# Side-chain substitutions in a nanobody against an archaeal Toprim domain-containing protein

Target sequence: MSLSRRKFDYILEHVKRLKELSMECPVIVEGARDEQALRAVGVEGEILKVQTAGSVVEFCEGIAARYDEVILFTDLDSAGKRIGKAVKKYLTDKGVKVDDNTAKRLMYALDTAEAENLSKRFEKACRRFRYP

Starting nanobody: QVKLEESGGGSVQTGGSLRLTCAASGRTSSIFLMGWFRQAPGKEREFVSGITWFNGFTGYADSVKGRFTISRDNAKNTVDLQMNSLKPEDTAIYYCAATFGVIFRLDGGSSNYWGQGTQVTVSS

Predicted complex (target, then binder):
């Protein structure tokens, strides 16, 4: 993986974007380790964990009753994509806006398919570019 | 609007220490990055140290590494600069800075908020 200064600036802007969005709507992750990683990069808003519900349907019904928009931050491996697709389809069918682009762009730029690794990858990038 | 107020400046002999504090007020929840710049007479304002608000990563100019330490207090909305082993070349007006952007800009952009500055004088 080649991490250029331009790609690093892109990563910084998307971390800032994620932080800002999280103050407006909840971020959906799979489990507690993902939540820990998002907190470590500065997500301060509500984080909802799919693994705390008995089913994807129960999880999504709770969300549709409370929120108009969510940020979807599930893993990009095959299991995470299956969960994310189900969540996105259900919530979209109920009229909830789903942003999964911020997560995909950020994980892709940091060369990780797992949300739980995001903070370690971001920290390494910051050290490489002596940021701030 | 963000308002920044510096304190802790003064005069000290070479080898001495000073601690600067910057208190932020107003729309502080939108601050992404805070830090310190300095300006000696006849010179351009230069970066000294910065800290990311969201996770506390720190950065330093090469000229101050190992001597200066930046820290934050999220509950008080303050940033401190501990300056040890001071040298005459550290003499300057020190400015607190904050930005909602991901980097500080000195190119005339409007993304930075500045304090009024505090004088630090290091005598030989």
């Amino acid at each position: 993986m080649s991490l250029s200064r331009r790609k690093f600036d892109y990563i910084l802007e998307h971390v800032k974007r994620l932080k800002e969005l999280s103050m407006e709507c909840p971020v959906i992750v799979e489990g507690a380790r993902d939540e820990q990683a998002l907190r470590a990069v500065g997500v301060e808003g509500e984080i909802l964990k799919v693994q705390t519900a008995g089913s994807v349907v129960e999880f999504c019904e709770g969300i549709a009753a409370r929120y108009d928009e969510v940020i979807l931050f599930t893993d990009l491996d095959s299991a995470g994509k299956r969960i994310g697709k189900a969540v996105k389809k259900y919530l979209t069918d109920k009229g909830v806006k789903v942003d999964d682009n911020t997560a995909k762009r950020l994980m892709y730029a940091l060369d990780t398919a797992e949300a739980e690794n995001l903070s370690k990858r971001f920290e390494k990038a910051c050290r490489r570019f002596r940021y701030p | 609007q963000v308002k920044l107020e510096e304190s802790g400046g003064g005069s000290v002999q070479t080898g001495g220490s000073l601690r600067l504090t910057c208190a932020a007020s107003g729309r502080t929840s939108s601050i992404f990055l805070m830090g310190w710049f300095r300006q000696a007479p006849g010179k351009e304002r230069e970066f000294v140290s910065g800290i990311t608000w969201f996770n506390g990563f720190t950065g330093y100019a090469d000229s101050v590494k190992g001597r200066f330490t930046i820290s934050r207090d999220n509950a008080k909305n303050t940033v401190d600069l501990q300056m040890n082993s001071l040298k005459p070349e550290d003499t300057a007006i020190y400015y607190c800075a904050a930005t909602f952007g991901v980097i500080f800009r000195l190119d005339g952009g409007s993304s930075n908020y500045w304090g009024q500055g505090t004088q630090v004088t290091v005598s030989s």

The site on this Toprim domain-containing protein combined helices with loop residues, including the C-terminal tail. Nanobody F32 (CDR1) lay against target K16, and V102 (CDR3) against target L12, E13 and K16. In CDR2, F54 sat among target V15, K19, V41, G42 and F122, while F57 covered target E123 and C126. Nanobody L33 and T52 met the tail, which ends in Y131 and P132.

Numbering is sequential along each chain, not by an antibody scheme, and all substitutions were in the nanobody. Every structure and outcome here was computed, and none was measured.

## Mutant 1

F to L at position 32 was predicted to impair binding severely. The phenylalanine had rested on target K16, and the mutant could not be placed reliably. A flat ring may suit the lysine's long hydrocarbon stem.

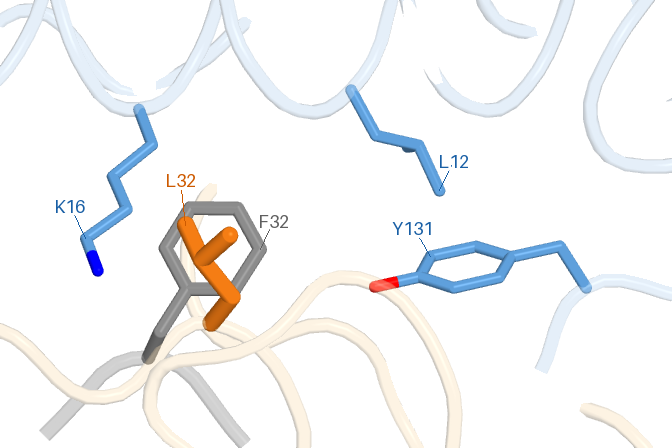
F to L at position 32, with the old side chain gray, the new one orange and target L12, K16 and Y131 blue. Only one of the repeated predictions is pictured each time, with dashes for its possible hydrogen bonds; a bond that most other predictions lack is treated as absent in the text.

## Mutant 2

V to E at position 102 made the modelled interaction far weaker. Valine had contacted target L12, E13 and K16, with a backbone hydrogen bond to Y131. No dependable pose remained, plausibly because glutamate put negative charge beside a leucine and another glutamate.

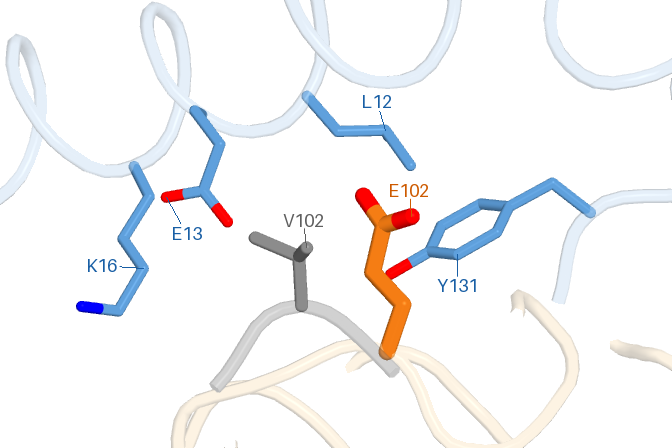
V to E at position 102, overlaid on the earlier pose with target L12, E13, K16 and Y131.

## Mutant 3

G to E at position 101 gave a much poorer predicted binder. Glycine had only grazed target K16, and despite the prospect of a salt bridge, the mutant's placement was uncertain. The loop may need glycine's small size or backbone freedom.

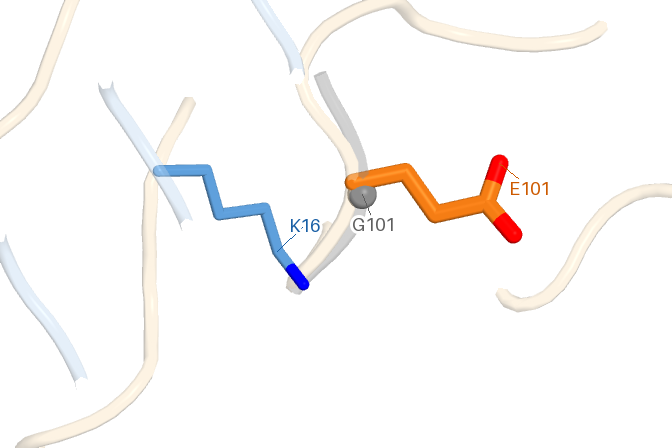
G to E at position 101, overlaid on the earlier pose beside target K16.

## Mutant 4

G to I at position 50, F to N at position 54 and F to L at position 100 were together predicted to diminish binding greatly. Nanobody G50 had brushed target P132, F54 had occupied the patch around target V41 and F122, and F100 had made a backbone hydrogen bond to target K16. No credible complex emerged, and no single substitution could be blamed.

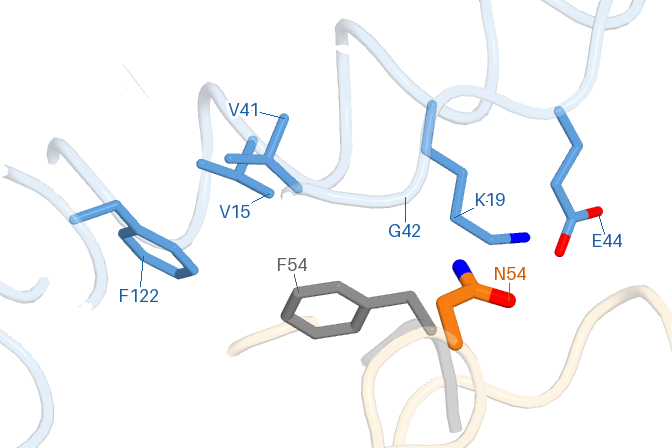
F to N at position 54, overlaid on the earlier pose near target V15, V41 and F122.

## Mutant 5

G to N at position 50 was predicted to be very harmful. Glycine's marginal contact with target P132 hardly explained why the pose became unreliable. Both mutants with a side chain here fared badly, so space may be tight.

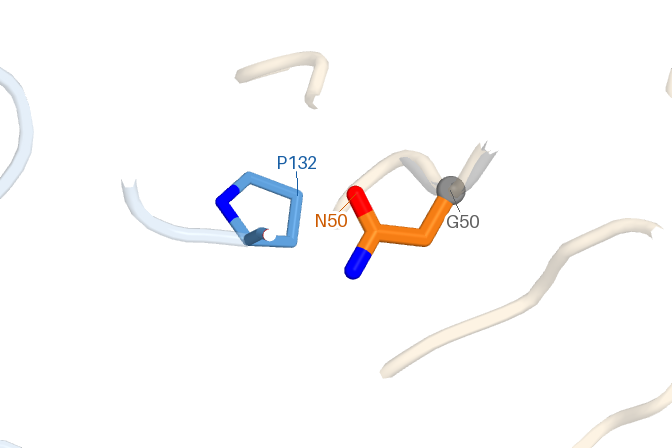
G to N at position 50, overlaid on the earlier pose beside target P132.

## Mutant 6

With N to E at position 55, the modelled interaction became much weaker. Asparagine had only skimmed target A40 and F122, and the mutant had no trustworthy pose. Charge may be unwelcome beside those nonpolar residues. The starting nanobody remained the best design so far.

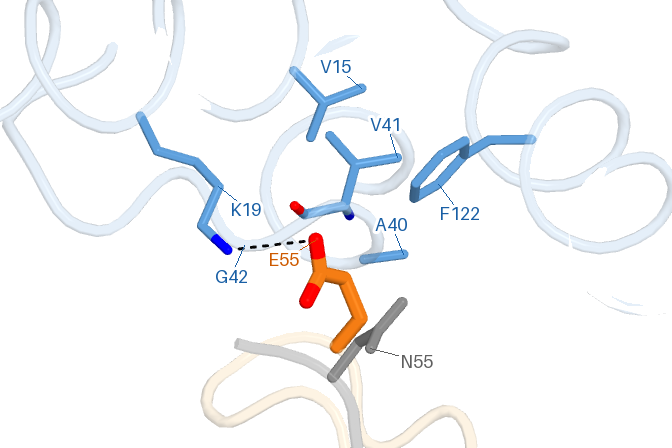
N to E at position 55, with target K19, A40, V41 and F122.

## Mutant 7

I to Y at position 103 was predicted to boost binding. Isoleucine had scarcely reached target Y131, whereas tyrosine lay against target D9, L12 and Y131 and hydrogen-bonded to D9. Nanobody L33 also gained contact with target Y131. A ring tipped with a hydroxyl seemed well suited to this partly nonpolar, partly charged surface. The substitution was carried forward.

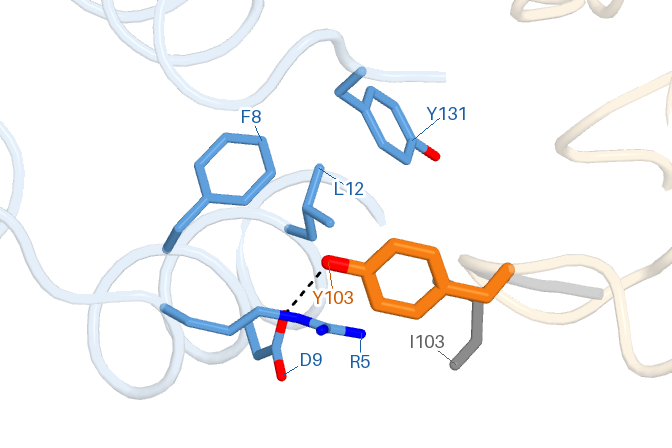
I to Y at position 103, with target R5, D9, L12 and Y131.

## Mutant 8

L to D at position 106 produced a far poorer predicted binder than mutant 7. The leucine had made no lasting target contact, so the interface did not explain the loss of a reliable pose. Aspartate may have disturbed the shape of CDR3.

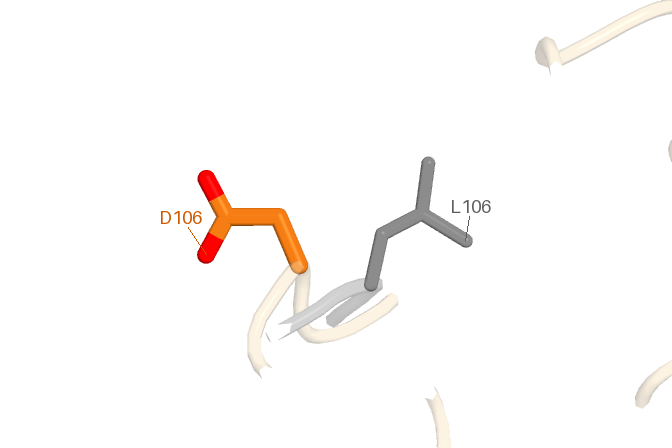
L to D at position 106, overlaid on the earlier pose, with no target residue close enough to draw.

## Mutant 9

T to I at position 52 was predicted to improve binding. Both side chains rested on target Y131 and P132. Isoleucine keeps threonine's branching but replaces its hydroxyl with hydrocarbon, probably a better match for those rings. Carrying I52 and Y103, this became the best design so far.

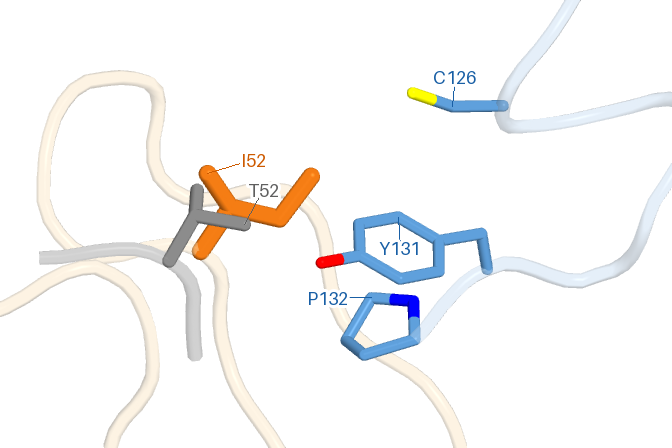
T to I at position 52, with target C126, Y131 and P132.

## Mutant 10

R to S at position 105 was predicted to be harmless, leaving binding about the same. Neither residue engaged the target consistently, and the substitution was not kept.

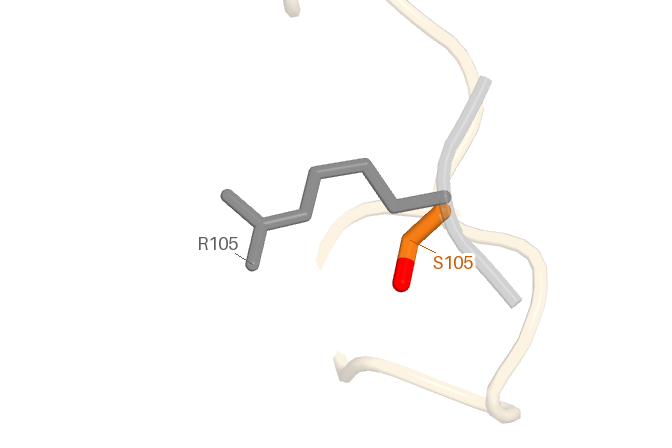
R to S at position 105, with no target residue near enough to show.

## Mutant 11

F to L at position 54 weakened the modelled interaction sharply. In the best design so far, the ring contacted target V15, A40, V41, G42 and F122. Leucine instead met K19, G42 and E44, and nanobody F32 lost contact with target Y131. Being hydrophobic was apparently not enough without the ring's size and shape.

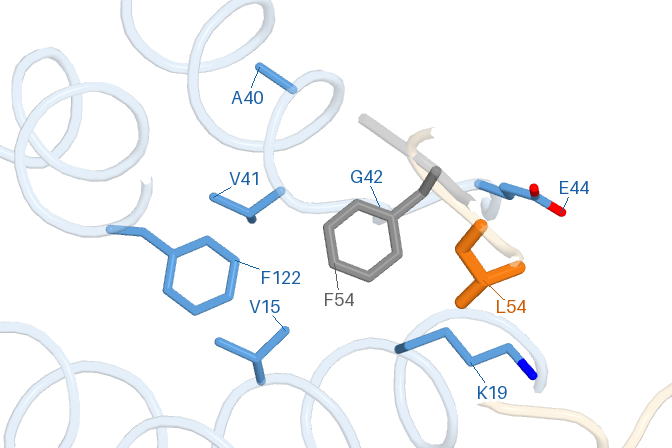
F to L at position 54, with target V15, K19, G42, E44 and F122.

## Mutant 12

V to L at position 102 was predicted to impair binding, though less drastically than glutamate had. Leucine kept the contacts with target L12, E13 and K16 and the backbone hydrogen bond to Y131, leaving the decline unexplained. Compact valine may simply fit better.

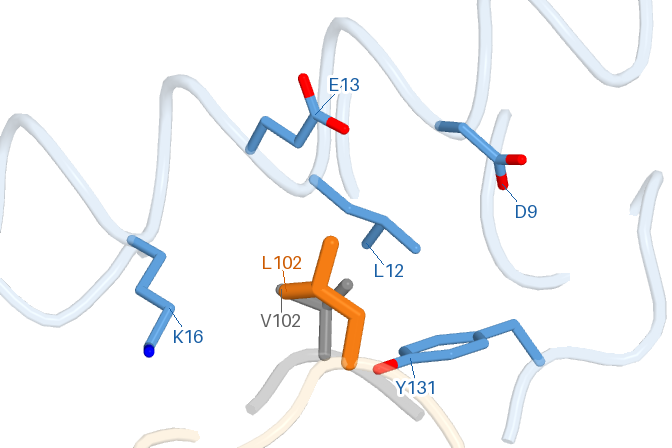
V to L at position 102, with target L12, E13, K16 and Y131.

## Mutant 13

Combining S to E at position 29, F to M at position 32 and F to G at position 54 gave a much poorer predicted binder. Nanobody S29 had made a backbone hydrogen bond to target K19, F32 had touched target V15, K16 and Y131, and F54 had covered the patch around target V41. The mutant found no convincing placement. Losing both rings was a plausible cause, but the effects were not separable.

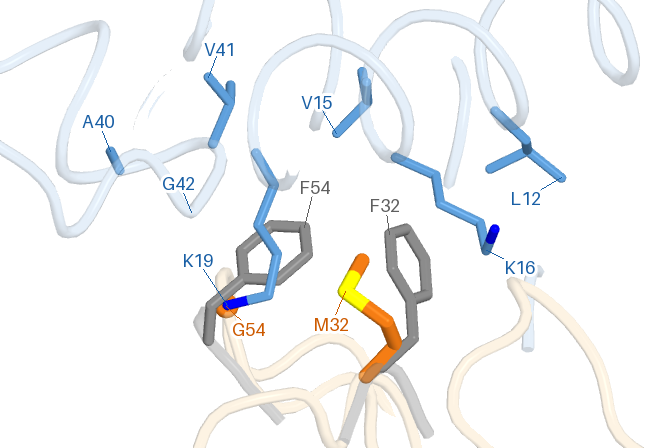
F to M at position 32 and F to G at position 54, overlaid on the earlier pose near target V15, K16 and V41.

## Mutant 14

I to R at position 52 was predicted to be highly harmful. Isoleucine had nestled against target Y131 and P132, while arginine left the pose unresolved. A long, charged side chain probably could not fit where short, branched ones had.

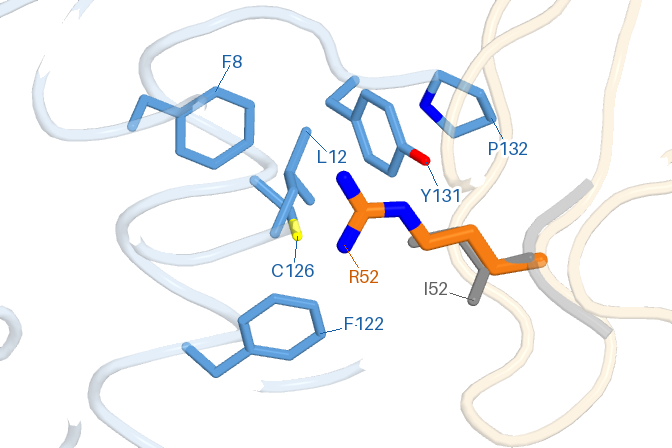
I to R at position 52, overlaid on the earlier pose near target F122, C126, Y131 and P132.

## Mutant 15

L to A at position 33, F to S at position 54 and T to A at position 58 made the modelled interaction far weaker. Nanobody A33 kept only a trace of leucine's contact with the target's tail, and position 58 stayed peripheral. Serine hydrogen-bonded to the backbone of target A40 and V41 but did not reach V15 or F122.

Elsewhere, nanobody Y103 lost its packing against target L12 and Y131, and S29 its bond to target K19. New contacts, including nanobody F32 with target L12, did not compensate. The added hydrogen bonds seemed a poor trade for nonpolar packing.

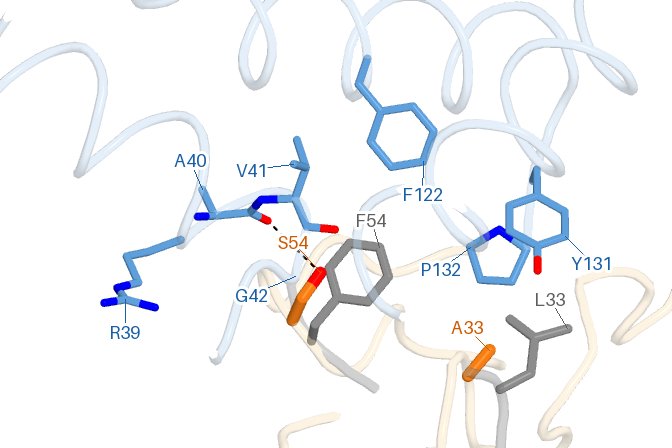
F to S at position 54 and L to A at position 33, with target A40, V41, Y131 and P132.

## Mutant 16

F to A at position 54 was predicted to diminish binding greatly. Alanine held none of the ring's contacts, the nanobody shifted, and its F32 left target Y131. Like leucine, this single substitution pointed to the ring as an anchor.

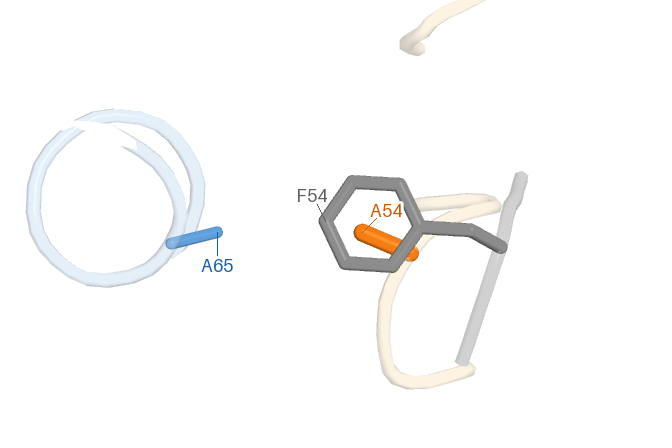
F to A at position 54, with the old nanobody overlaid on the new pose and target A65 drawn.

## Mutant 17

F to W at position 32, F to I at position 57 and Y to R at position 103 yielded a far poorer predicted binder. Tryptophan stayed on target V15 and K16 and hydrogen-bonded to Y131, while isoleucine kept target E123 and C126 but lost R127.

The nanobody's tyrosine had hydrogen-bonded to target R5 and D9. Arginine formed a salt bridge with D9, but brought positive charge near R5 and gave up packing against target L12 and Y131, a possible cause of the decline. Mutant 9 remained the best design so far.

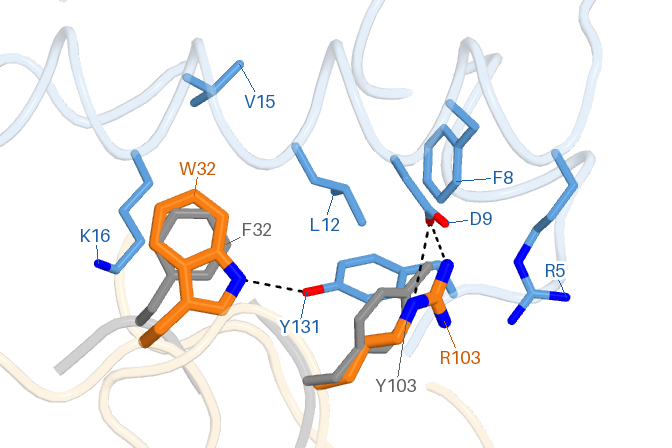
Y to R at position 103 and F to W at position 32, with target R5, D9, K16 and Y131.

## Mutant 18

F to I at position 57, F to E at position 100 and S to N at position 111 were jointly predicted to be helpful, and all were kept. Isoleucine again held target E123 and C126 without R127. Position 100 only grazed target K16 before and after, and position 111 made no stable contact.

Glutamate might attract that lysine, but the contacts did not explain the gain or single out a substitution. Since I57 was tolerated here, mutant 17 more likely suffered from W32, R103 or both.

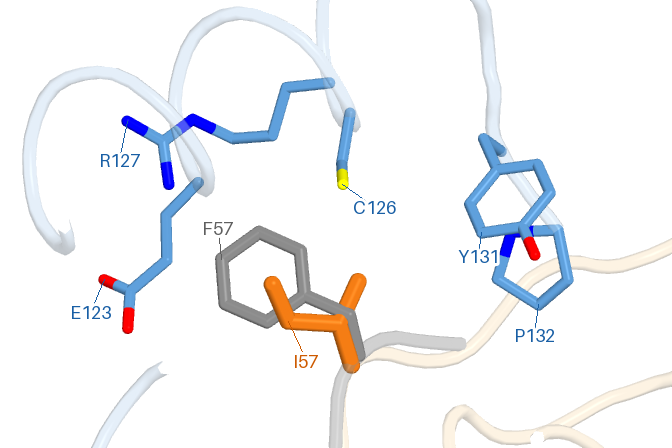
F to I at position 57, with target E123, C126 and R127.

## The final design and what the target wants

Mutant 18 was the best overall and a far better predicted binder than the start, having accumulated I52, I57, E100, Y103 and N111.

Final sequence: QVKLEESGGGSVQTGGSLRLTCAASGRTSSIFLMGWFRQAPGKEREFVSGIIWFNGITGYADSVKGRFTISRDNAKNTVDLQMNSLKPEDTAIYYCAATEGVYFRLDGGSNNYWGQGTQVTVSS

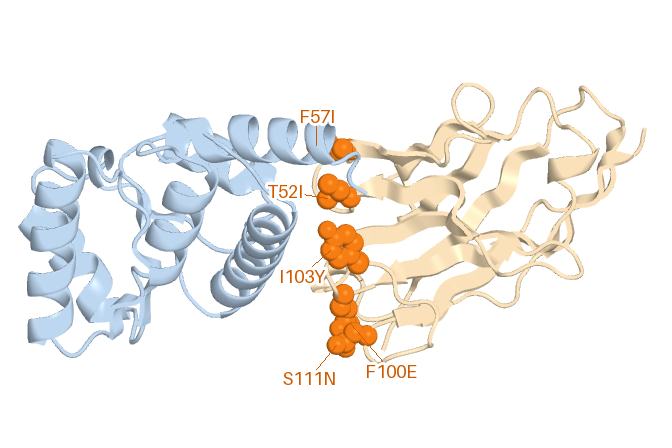
The final complex, with the target pale blue, the nanobody pale orange and side chains that differ from the start as orange spheres.

The predictions favored phenylalanine at nanobody position 54, against target A40, V41, G42 and F122, and at position 32, against target V15, K16 and Y131. At 103 they favored tyrosine, which combined packing with hydrogen bonds to target R5 and D9. Branched nonpolar residues completed the core: V102 against target L12, E13 and K16, and I52, alongside L33, against target Y131 and P132. Position 57 accepted phenylalanine or isoleucine.

The predictions argued against shrinking nanobody F54, placing leucine at 32 or 102, or replacing the glycines at 50 and 101. They also disfavored the charged residues tried at 52, 55, 102 and 106. Although the site held many charges, predicted binding seemed to depend chiefly on well-fitted nonpolar contact, with hydrogen bonds most useful where that packing was preserved.